Antibody side chains on the surface of a cupin domain

The binder covers a patch of strands, loops and a short helix on a (S)-ureidoglycine aminohydrolase cupin domain-containing protein from Pseudomonadota, where nonpolar side chains lie among acidic ones. The binder is an antibody Fv, numbered sequentially along each chain. All structures and binding outcomes here are computed predictions, with no affinity measurements behind them.

Target: MLPALLNQTAPELQPWGTPEDIGAETLEGPIAVAGLLVLGTPETAISAGYYSATRGRYRVVYPFHEHATVLEGRVTITATATGRSVTYGPGDSWVITRGEELIWSIETDIVRKFYFATTGDL

Starting design: VH: QVQLQQSGAELVKPGASVKLSCTPSGFDILLMNIQWVKQRPEQGLEWIGRINAILGKTKYDPKFQGKATITADTSSNTAYLQLSSLTSEDTAVYYCASTEFMVPNTRGFEYWGQGTTVTVSS VL: DIEMTQSPSSLGVSVGEKVTMSCKSSQNLLSEVVNVYYLAWYQQKPGQSPKLLIYWASTRESGVPDRFTGTGSGTDFTLTISSVKAEDLAVYYCQQSIQPPYTFGAGTKLELK

Structure prediction before any mutation:
């Protein structure tokens, strides 16, 4: 059992670079991304972990299906296909499917999430 | 272990074009940048460019713009390097290499294909 | 373009010796956003593809022996092999990846005396 509590001190995250280093595109930066993998490896179909991004905007096409919960900060995620935007804060969750093109707008100094992802078929 | 499988050696005439392929085995091209590197003995390693297949974005060294065209076909999990208007200066080994978007990100070229020798003979 | 200058161009060694080789960039390789140096080292043996040894200036890639050590900061970087083995005879390249084009140094050839 690996808990992620809203009132818990977050673990130290490791640098993951910029949005470009994780396959995304910075629109308004600079943005640093960081994370900690707690389940799986870079090569496994299933993974879970922590992710953070600093203030800015980036475009991403999701390479996996993801459930995630925001632990800290605020992000507005816009679906480019429809223009639909949703703002997420601590305790809010999403399901995003592989192939969705989104714009992340990080509205606080940092946003942090706990996620579960799979590259497998649904 | 990720393997990048490259197409076989090419013997071509000056002025022709050639299209080289690079297929990751056991890993989705959408989870990486595919980099292309030229190696002549006298010049060492030269970065040509890269493709982010999930965003459909390329970057090139300006020296190779007009010479090189990098594409990807996500349905066949394959990236391509097309070289046009071949001259003797294009005689080299061409490598594909990858930078994974999964974590930890190194921004180093973690996996390399075996190389494709292109020989331009007049 | 960021110029990468390696020295020496070749280096003769005996098995068991400690060696160092230098890589100097024309610009600082520190990403102030991420707080890492985007500098990598590769090993290329004759007839083989390059192999990543070190990334972020000092972090060893998985499976790389701990006799390989990357150090440095700013524009000045060093690869050290604490005790050379025969299998280490190769050309070593540095590369910056802070901005495109992702340029390589010309290489340092490590060979037996």
């Amino acid at each position: 059992m690996l808990p992620a509590l809203l009132n818990q001190t977050a673990p130290e995250l490791q640098p993951w670079g910029t949005p470009e280093d994780i396959g995304a595109e910075t629109l308004e930066g600079p943005i640093a991304v960081a994370g900690l993998l707690v389940l799986g490896t870079p090569e496994t179909a299933i993974s879970a972990g922590y992710y953070s991004a600093t203030r800015g905007r980036y475009r991403v096409v999701y390479p996996f299906h993801e459930h995630a919960t925001v632990l800290e900060g605020r992000v507005t995620i816009t679906a480019t296909a429809t223009g639909r935007s949703v703002t997420y804060g601590p305790g809010d969750s999403w399901v995003i499917t592989r192939g969705e093109e989104l714009i992340w707008s990080i509205e606080t100094d940092i946003v942090r999430k706990f996620y579960f992802a799979t590259t497998g078929d649904l | 272990q990720v393997q990048l499988q490259q197409s076989g050696a090419e013997l071509v005439k000056p002025g022709a074009s050639v299209k080289l392929s690079c297929t990751p085995s056991g890993f989705d091209i959408l989870l990486m940048n595919i980099q292309w590197v030229k190696q002549r003995p006298e010049q060492g390693l030269e970065w040509i460019g890269r493709i982010n297949a999930i965003l459909g974005k390329t970057k090139y060294d300006p020296k190779f713009q007009g010479k090189a065209t990098i594409t990807a076909d996500t349905s066949s999990n394959t990236a391509y390097l097309q070289l046009s208007s071949l001259t003797s200066e294009d005689t080299a080994v061409y490598y594909c290499a990858s930078t994974e978007f999964m974590v930890p990100n190194t921004r180093g070229f973690e996996y390399w294909g075996q190389g494709t020798t292109v020989t331009v003979s007049s | 373009d960021i110029e990468m200058t390696q020295s020496p161009s070749s280096l003769g060694v005996s098995v068991g010796e400690k060696v160092t080789m230098s890589c100097k960039s024309s610009q600082n390789l520190l990403s102030e956003v991420v707080n890492v140096y985007y500098l990598a080292w590769y090993q290329q043996k004759p007839g083989q593809s390059p192999k990543l040894l070190i990334y972020w200036a000092s972090t060893r890639e998985s499976g790389v022996p701990d006799r390989f050590t990357g150090t440095g900061s700013g524009t000045d970087f060093t690869l050290t092999i604490s005790s050379v083995k025969a299998e280490d005879l190769a050309v070593y390249y540095c590369q910056q990846s802070i901005q495109p084009p992702y340029t390589f140094g010309a290489g340092t050839k490590l060979e037996l005396k």

Initially, the heavy-chain loops reach the target's Trp16, Ile22, Val61 and Phe64, along with its acidic Asp21, Glu25 and Glu43. The light chain lies against target Pro15, Gly17, Asp21 and Pro30 to Ala32.

1. Heavy-chain Phe27→Ala + Tyr111→Arg is predicted to destabilize the complex greatly relative to the starting design. Phe27, in CDR-H1, rests against target Glu43, which Tyr111 in CDR-H3 just grazes. The variant yields no reliable bound structure, so its contacts are unknown. Losing aromatic cover around Glu43 may matter, but the changes cannot be judged separately.

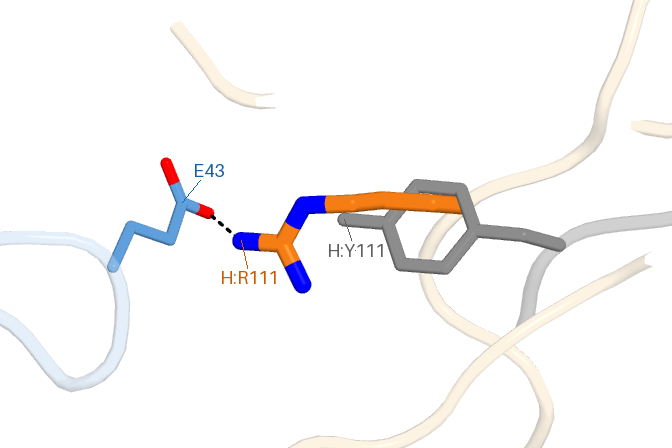
Heavy-chain Tyr111→Arg near target Glu43, with the old side chain gray, the new one orange and target residues blue. In every panel, a dashed line is a polar contact in that particular model; only those that persist from model to model count as bonds in the text.

2. With heavy-chain Ile54→Val + Val103→Arg + Asn105→Gly, the predicted effect is strongly positive, making this the best design so far. In CDR-H2, Val54 keeps target Val61 and trades Pro63 for Gly23. In CDR-H3, Arg103 only brushes the target where valine sat against Trp16 and Leu37, and Gly105 gives up asparagine's hydrogen bond to the target Asp21 backbone. These contacts do not explain the gain; a better-fitting loop shape is one possibility.

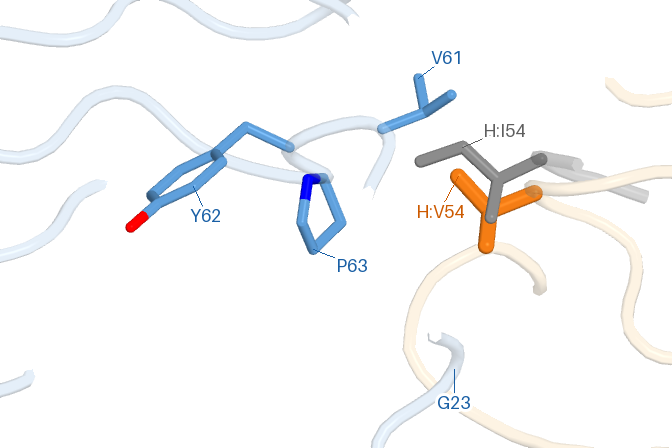
Heavy-chain Ile54→Val beside target Gly23, Val61 and Pro63.

3. Heavy-chain Leu55→Arg + Pro104→Gly is more likely to bind, by the model, and both changes are kept. Leucine lay across target Ala24, Glu25 and Val61. Arginine retains Val61 and takes over the Glu25 salt bridge from heavy-chain Lys57, its long stem and charged tip suiting this mixed surface. Gly104 loses proline's contact with target Gln14 but may free the loop, since neighboring Arg103 now pairs with target Glu43. Either change could be responsible.

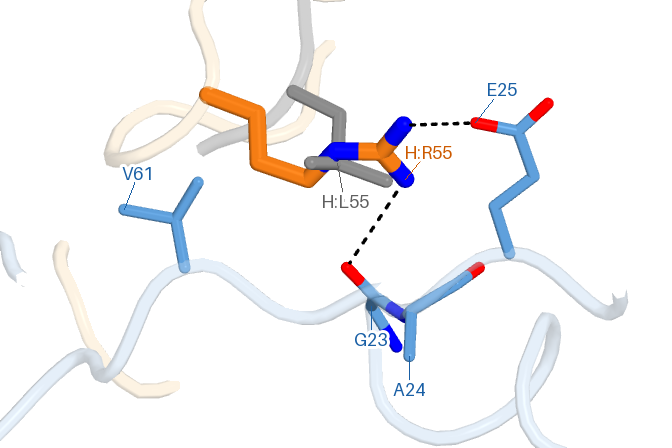
Heavy-chain Leu55→Arg with target Ala24, Glu25 and Val61.

4. Light-chain Ser31→His leaves predicted binding essentially unchanged and is not adopted. This CDR-L1 serine has no stable contact, whereas histidine reaches target Thr18. Meanwhile, hydrogen bonds from heavy-chain Asn52 and Gly105 to the backbone of target Gly23 and Asp21 disappear, perhaps offsetting the added contact.

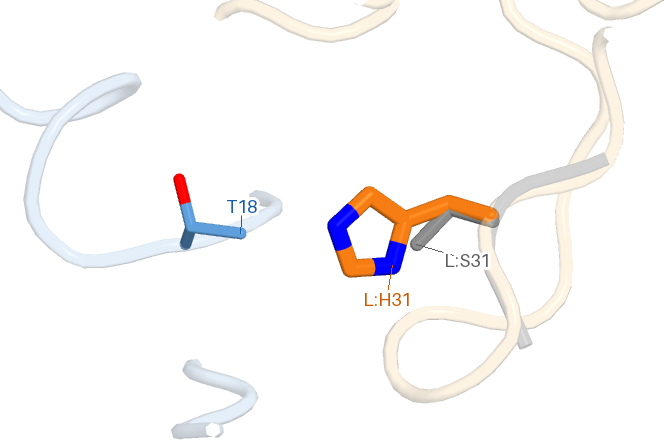
Light-chain Ser31→His next to target Thr18.

5. For heavy-chain Glu100→Pro + Met102→Gly, the predicted effect is neutral, and the best design so far stands. Proline keeps glutamate's contact with target Pro42 while removing a negative charge near Glu43. Glycine surrenders methionine's packing against target Trp16, Leu37, Pro42, Ser47 and Phe64, making a backbone hydrogen bond to Trp16 instead. Both changes could be harmless, or they could cancel.

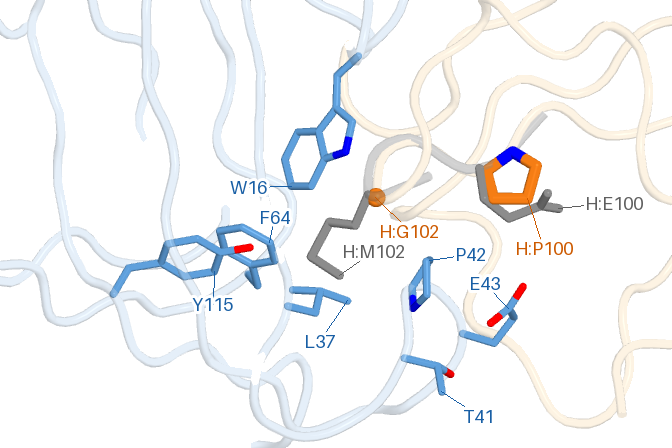
Heavy-chain Glu100→Pro + Met102→Gly among target Trp16, Leu37, Pro42, Glu43 and Phe64.

6. Heavy-chain Met102→Gly alone is predicted to destabilize the complex and is dropped. The backbone bond to target Trp16 forms again, but apparently cannot replace a flexible, nonpolar side chain lodged among Trp16, Leu37 and Phe64. The hydrogen bonds made by heavy-chain Asn52 and Gly105 are also lost.

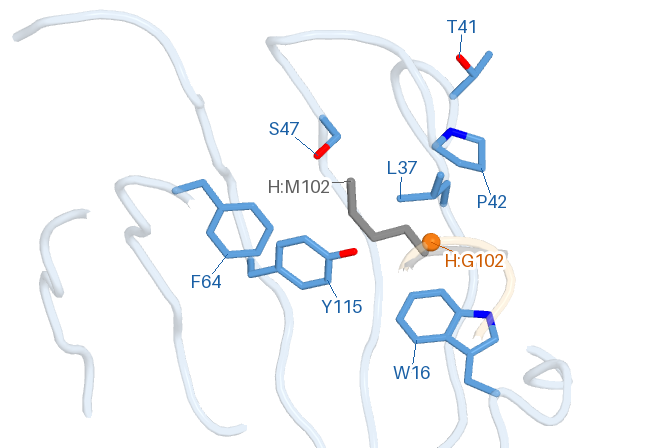
Heavy-chain Met102→Gly with target Trp16, Leu37, Pro42 and Phe64.

7. The model makes heavy-chain Phe101→Ile less likely to bind, so phenylalanine stays. Its ring spans target Ile22 and Gly23, while isoleucine reaches only Ile22, and neighboring heavy-chain Met102 loses target Trp16 and Leu37. A flat ring probably covers the exposed backbone at a glycine better than a branched side chain can.

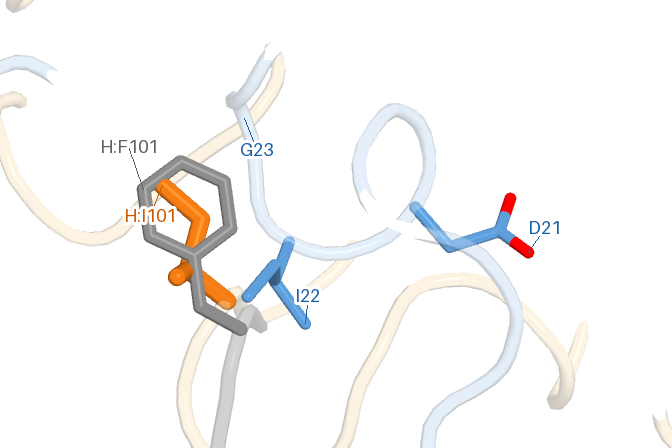
Heavy-chain Phe101→Ile against target Ile22 and Gly23.

8. Heavy-chain Glu100→Pro alone is predicted to stabilize the complex and joins the best design so far. Glutamate placed its charge close to target Glu43; proline lies against both Pro42 and Glu43. Relief of repulsion is a plausible cause, although heavy-chain Glu110 now approaches Glu43, and proline may also stiffen the loop. Together with variant 6, this suggests that opposing effects cancel in variant 5.

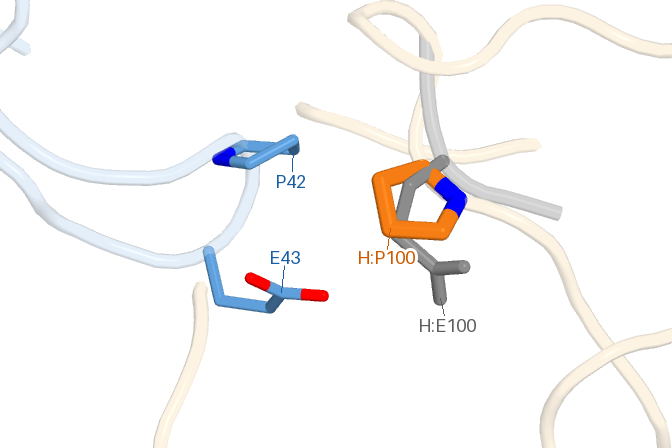
Heavy-chain Glu100→Pro beside target Pro42 and Glu43.

9. The predicted effect of heavy-chain Leu31→Met + light-chain Val34→Asn is negative, and neither is retained. Methionine preserves leucine's contacts with target Phe64 and Thr119 and adds Pro63. Asparagine exchanges valine's firm contact with target Gly17 for glancing ones there and nearby. Replacing nonpolar packing with an unpaired amide could be the cost, though the pair leaves this unresolved.

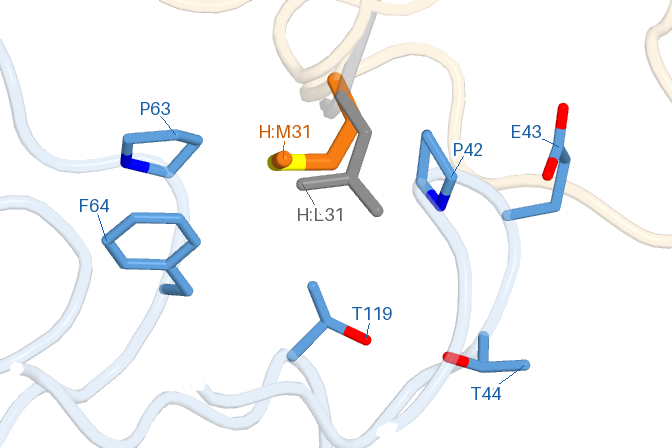
Heavy-chain Leu31→Met near target Pro63, Phe64 and Thr119.

10. Heavy-chain Phe27→Leu + Met102→Asp is less likely to bind, by the model, and is set aside. Leucine still meets target Glu43 and adds Pro42. Aspartate keeps target Trp16 and Pro42 and picks up Leu37, but loses Phe64 and brings charge into a largely nonpolar site. Heavy-chain Arg103 also loses its salt bridge to Glu43. Poor accommodation of aspartate would fit methionine's apparent role in variant 6, but Leu27 may contribute.

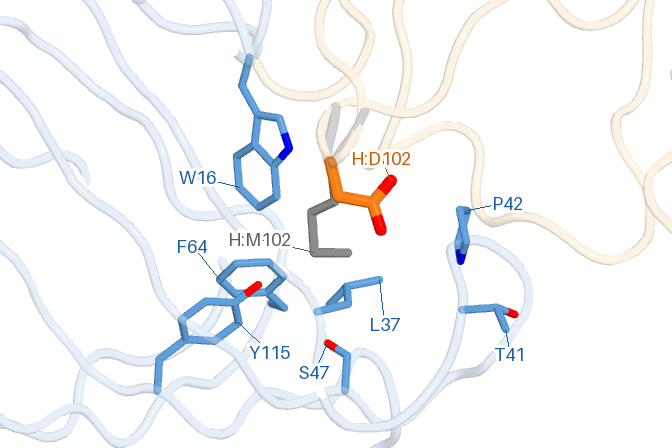
Heavy-chain Met102→Asp among target Trp16, Leu37, Pro42 and Phe64.

11. Heavy-chain Asn33→Ser + Asn52→Gly + Tyr111→Gly has a negative predicted effect and is not carried forward. The asparagines touched the target only lightly, around Glu20 and Gly23, but Tyr111 by now both hydrogen-bonds to target Glu43 and lies against it. None of the smaller replacements holds a lasting contact. Tyrosine's loss is the most conspicuous, though it is not tested alone.

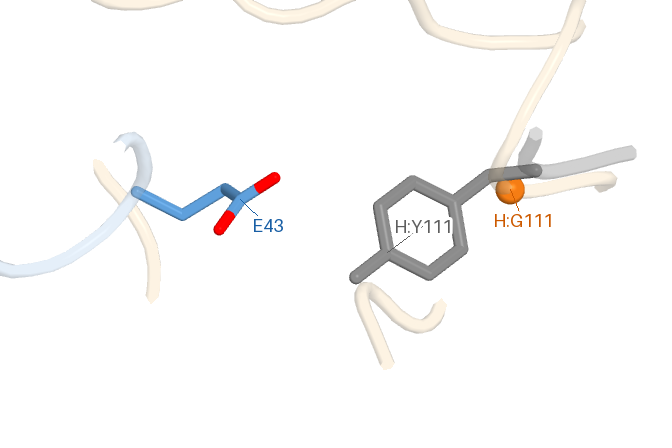
Heavy-chain Tyr111→Gly near target Glu43.

12. Light-chain Val33→Thr makes no appreciable difference to predicted binding, so valine remains. Threonine has nearly the same shape and meets the same target residues, Pro30, Ile31 and Ala32, suggesting that this spot tolerates a hydroxyl. Heavy-chain Asn52 regains its bond to target Gly23, lost in variant 8, without evident benefit.

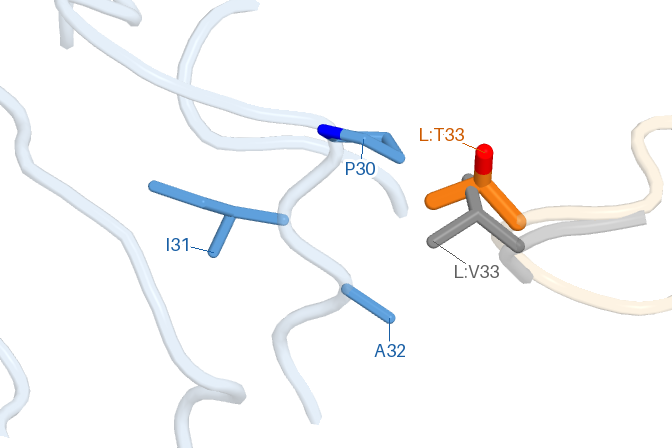
Light-chain Val33→Thr against target Pro30, Ile31 and Ala32.

13. Heavy-chain Met32→His + Asn33→Tyr is predicted to stabilize the complex and becomes the best design so far. Methionine had no persistent contact, whereas His32 settles against target Glu43. Tyr33 turns asparagine's faint contacts into packing on target Gly23 and a hydrogen bond to the Glu20 backbone. Heavy-chain Arg55 also gains a salt bridge with target Glu101. Both CDR-H1 rings plausibly help by bridging gaps, but their shares are unknown.

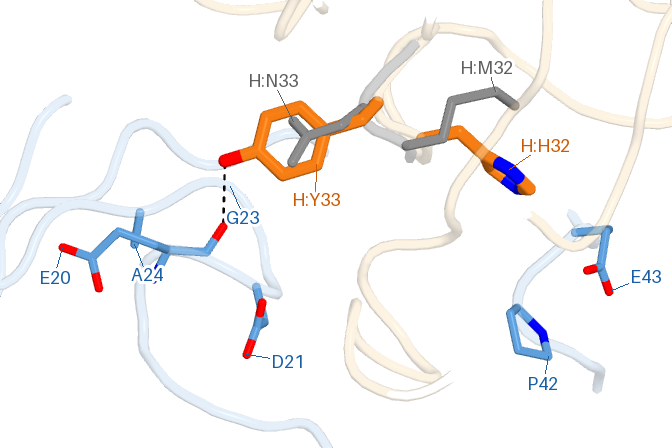
Heavy-chain Met32→His + Asn33→Tyr with target Glu20, Gly23 and Glu43.

14. With heavy-chain His32→Arg + Gly104→Asp, the model finds binding far less likely, and both changes are discarded. Arg32 replaces histidine's packing with a salt bridge to target Glu43. Asp104 only grazes target Trp16, where glycine also skirted Asp21 and Ile22, and heavy-chain Gly105 loses its backbone bond to Asp21. Aspartate may distort the loop or repel Asp21, though arginine could also be at fault. A new salt bridge does not guarantee a predicted gain.

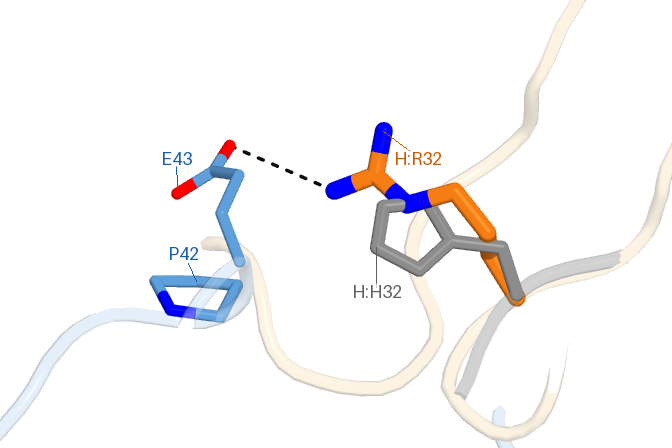
Heavy-chain His32→Arg beside target Pro42 and Glu43.

Variant 13 is the best design overall, and is predicted to be far more likely to bind than the starting design. It carries heavy-chain Met32→His + Asn33→Tyr + Ile54→Val + Leu55→Arg + Glu100→Pro + Val103→Arg + Pro104→Gly + Asn105→Gly, with the light chain unchanged.

Final design: VH: QVQLQQSGAELVKPGASVKLSCTPSGFDILLHYIQWVKQRPEQGLEWIGRINAVRGKTKYDPKFQGKATITADTSSNTAYLQLSSLTSEDTAVYYCASTPFMRGGTRGFEYWGQGTTVTVSS VL: DIEMTQSPSSLGVSVGEKVTMSCKSSQNLLSEVVNVYYLAWYQQKPGQSPKLLIYWASTRESGVPDRFTGTGSGTDFTLTISSVKAEDLAVYYCQQSIQPPYTFGAGTKLELK

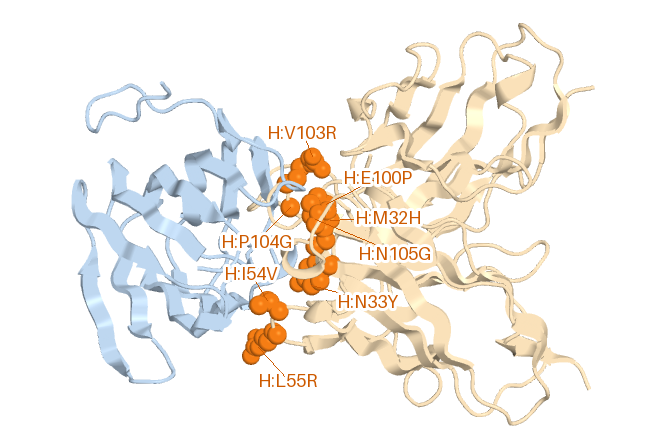
The whole final complex, with the target pale blue, the binder pale orange and side chains that differ from the start as orange spheres.

The predictions most directly favor three heavy-chain CDR-H3 features: proline over glutamate at 100 beside target Glu43, an aromatic ring at 101 over target Ile22 and Gly23, and a long nonpolar side chain at 102 between target Trp16 and Phe64.

With less certainty, because these changes come in groups, they favor heavy-chain Arg55 and Arg103 facing target Glu25 and Glu43, Val54 against target Val61, and glycines at 104 and 105. Rings also appear suitable: heavy-chain Phe27, His32 and Tyr111 around target Glu43, and Tyr33 at the Glu20 backbone. The light chain supplies further packing, and the changes tried there bring no predicted gain.

The predictions argue against emptying the site around heavy-chain 102 and, more tentatively, against stripping away the rings around target Glu43 or placing acidic side chains at heavy-chain 102 or 104.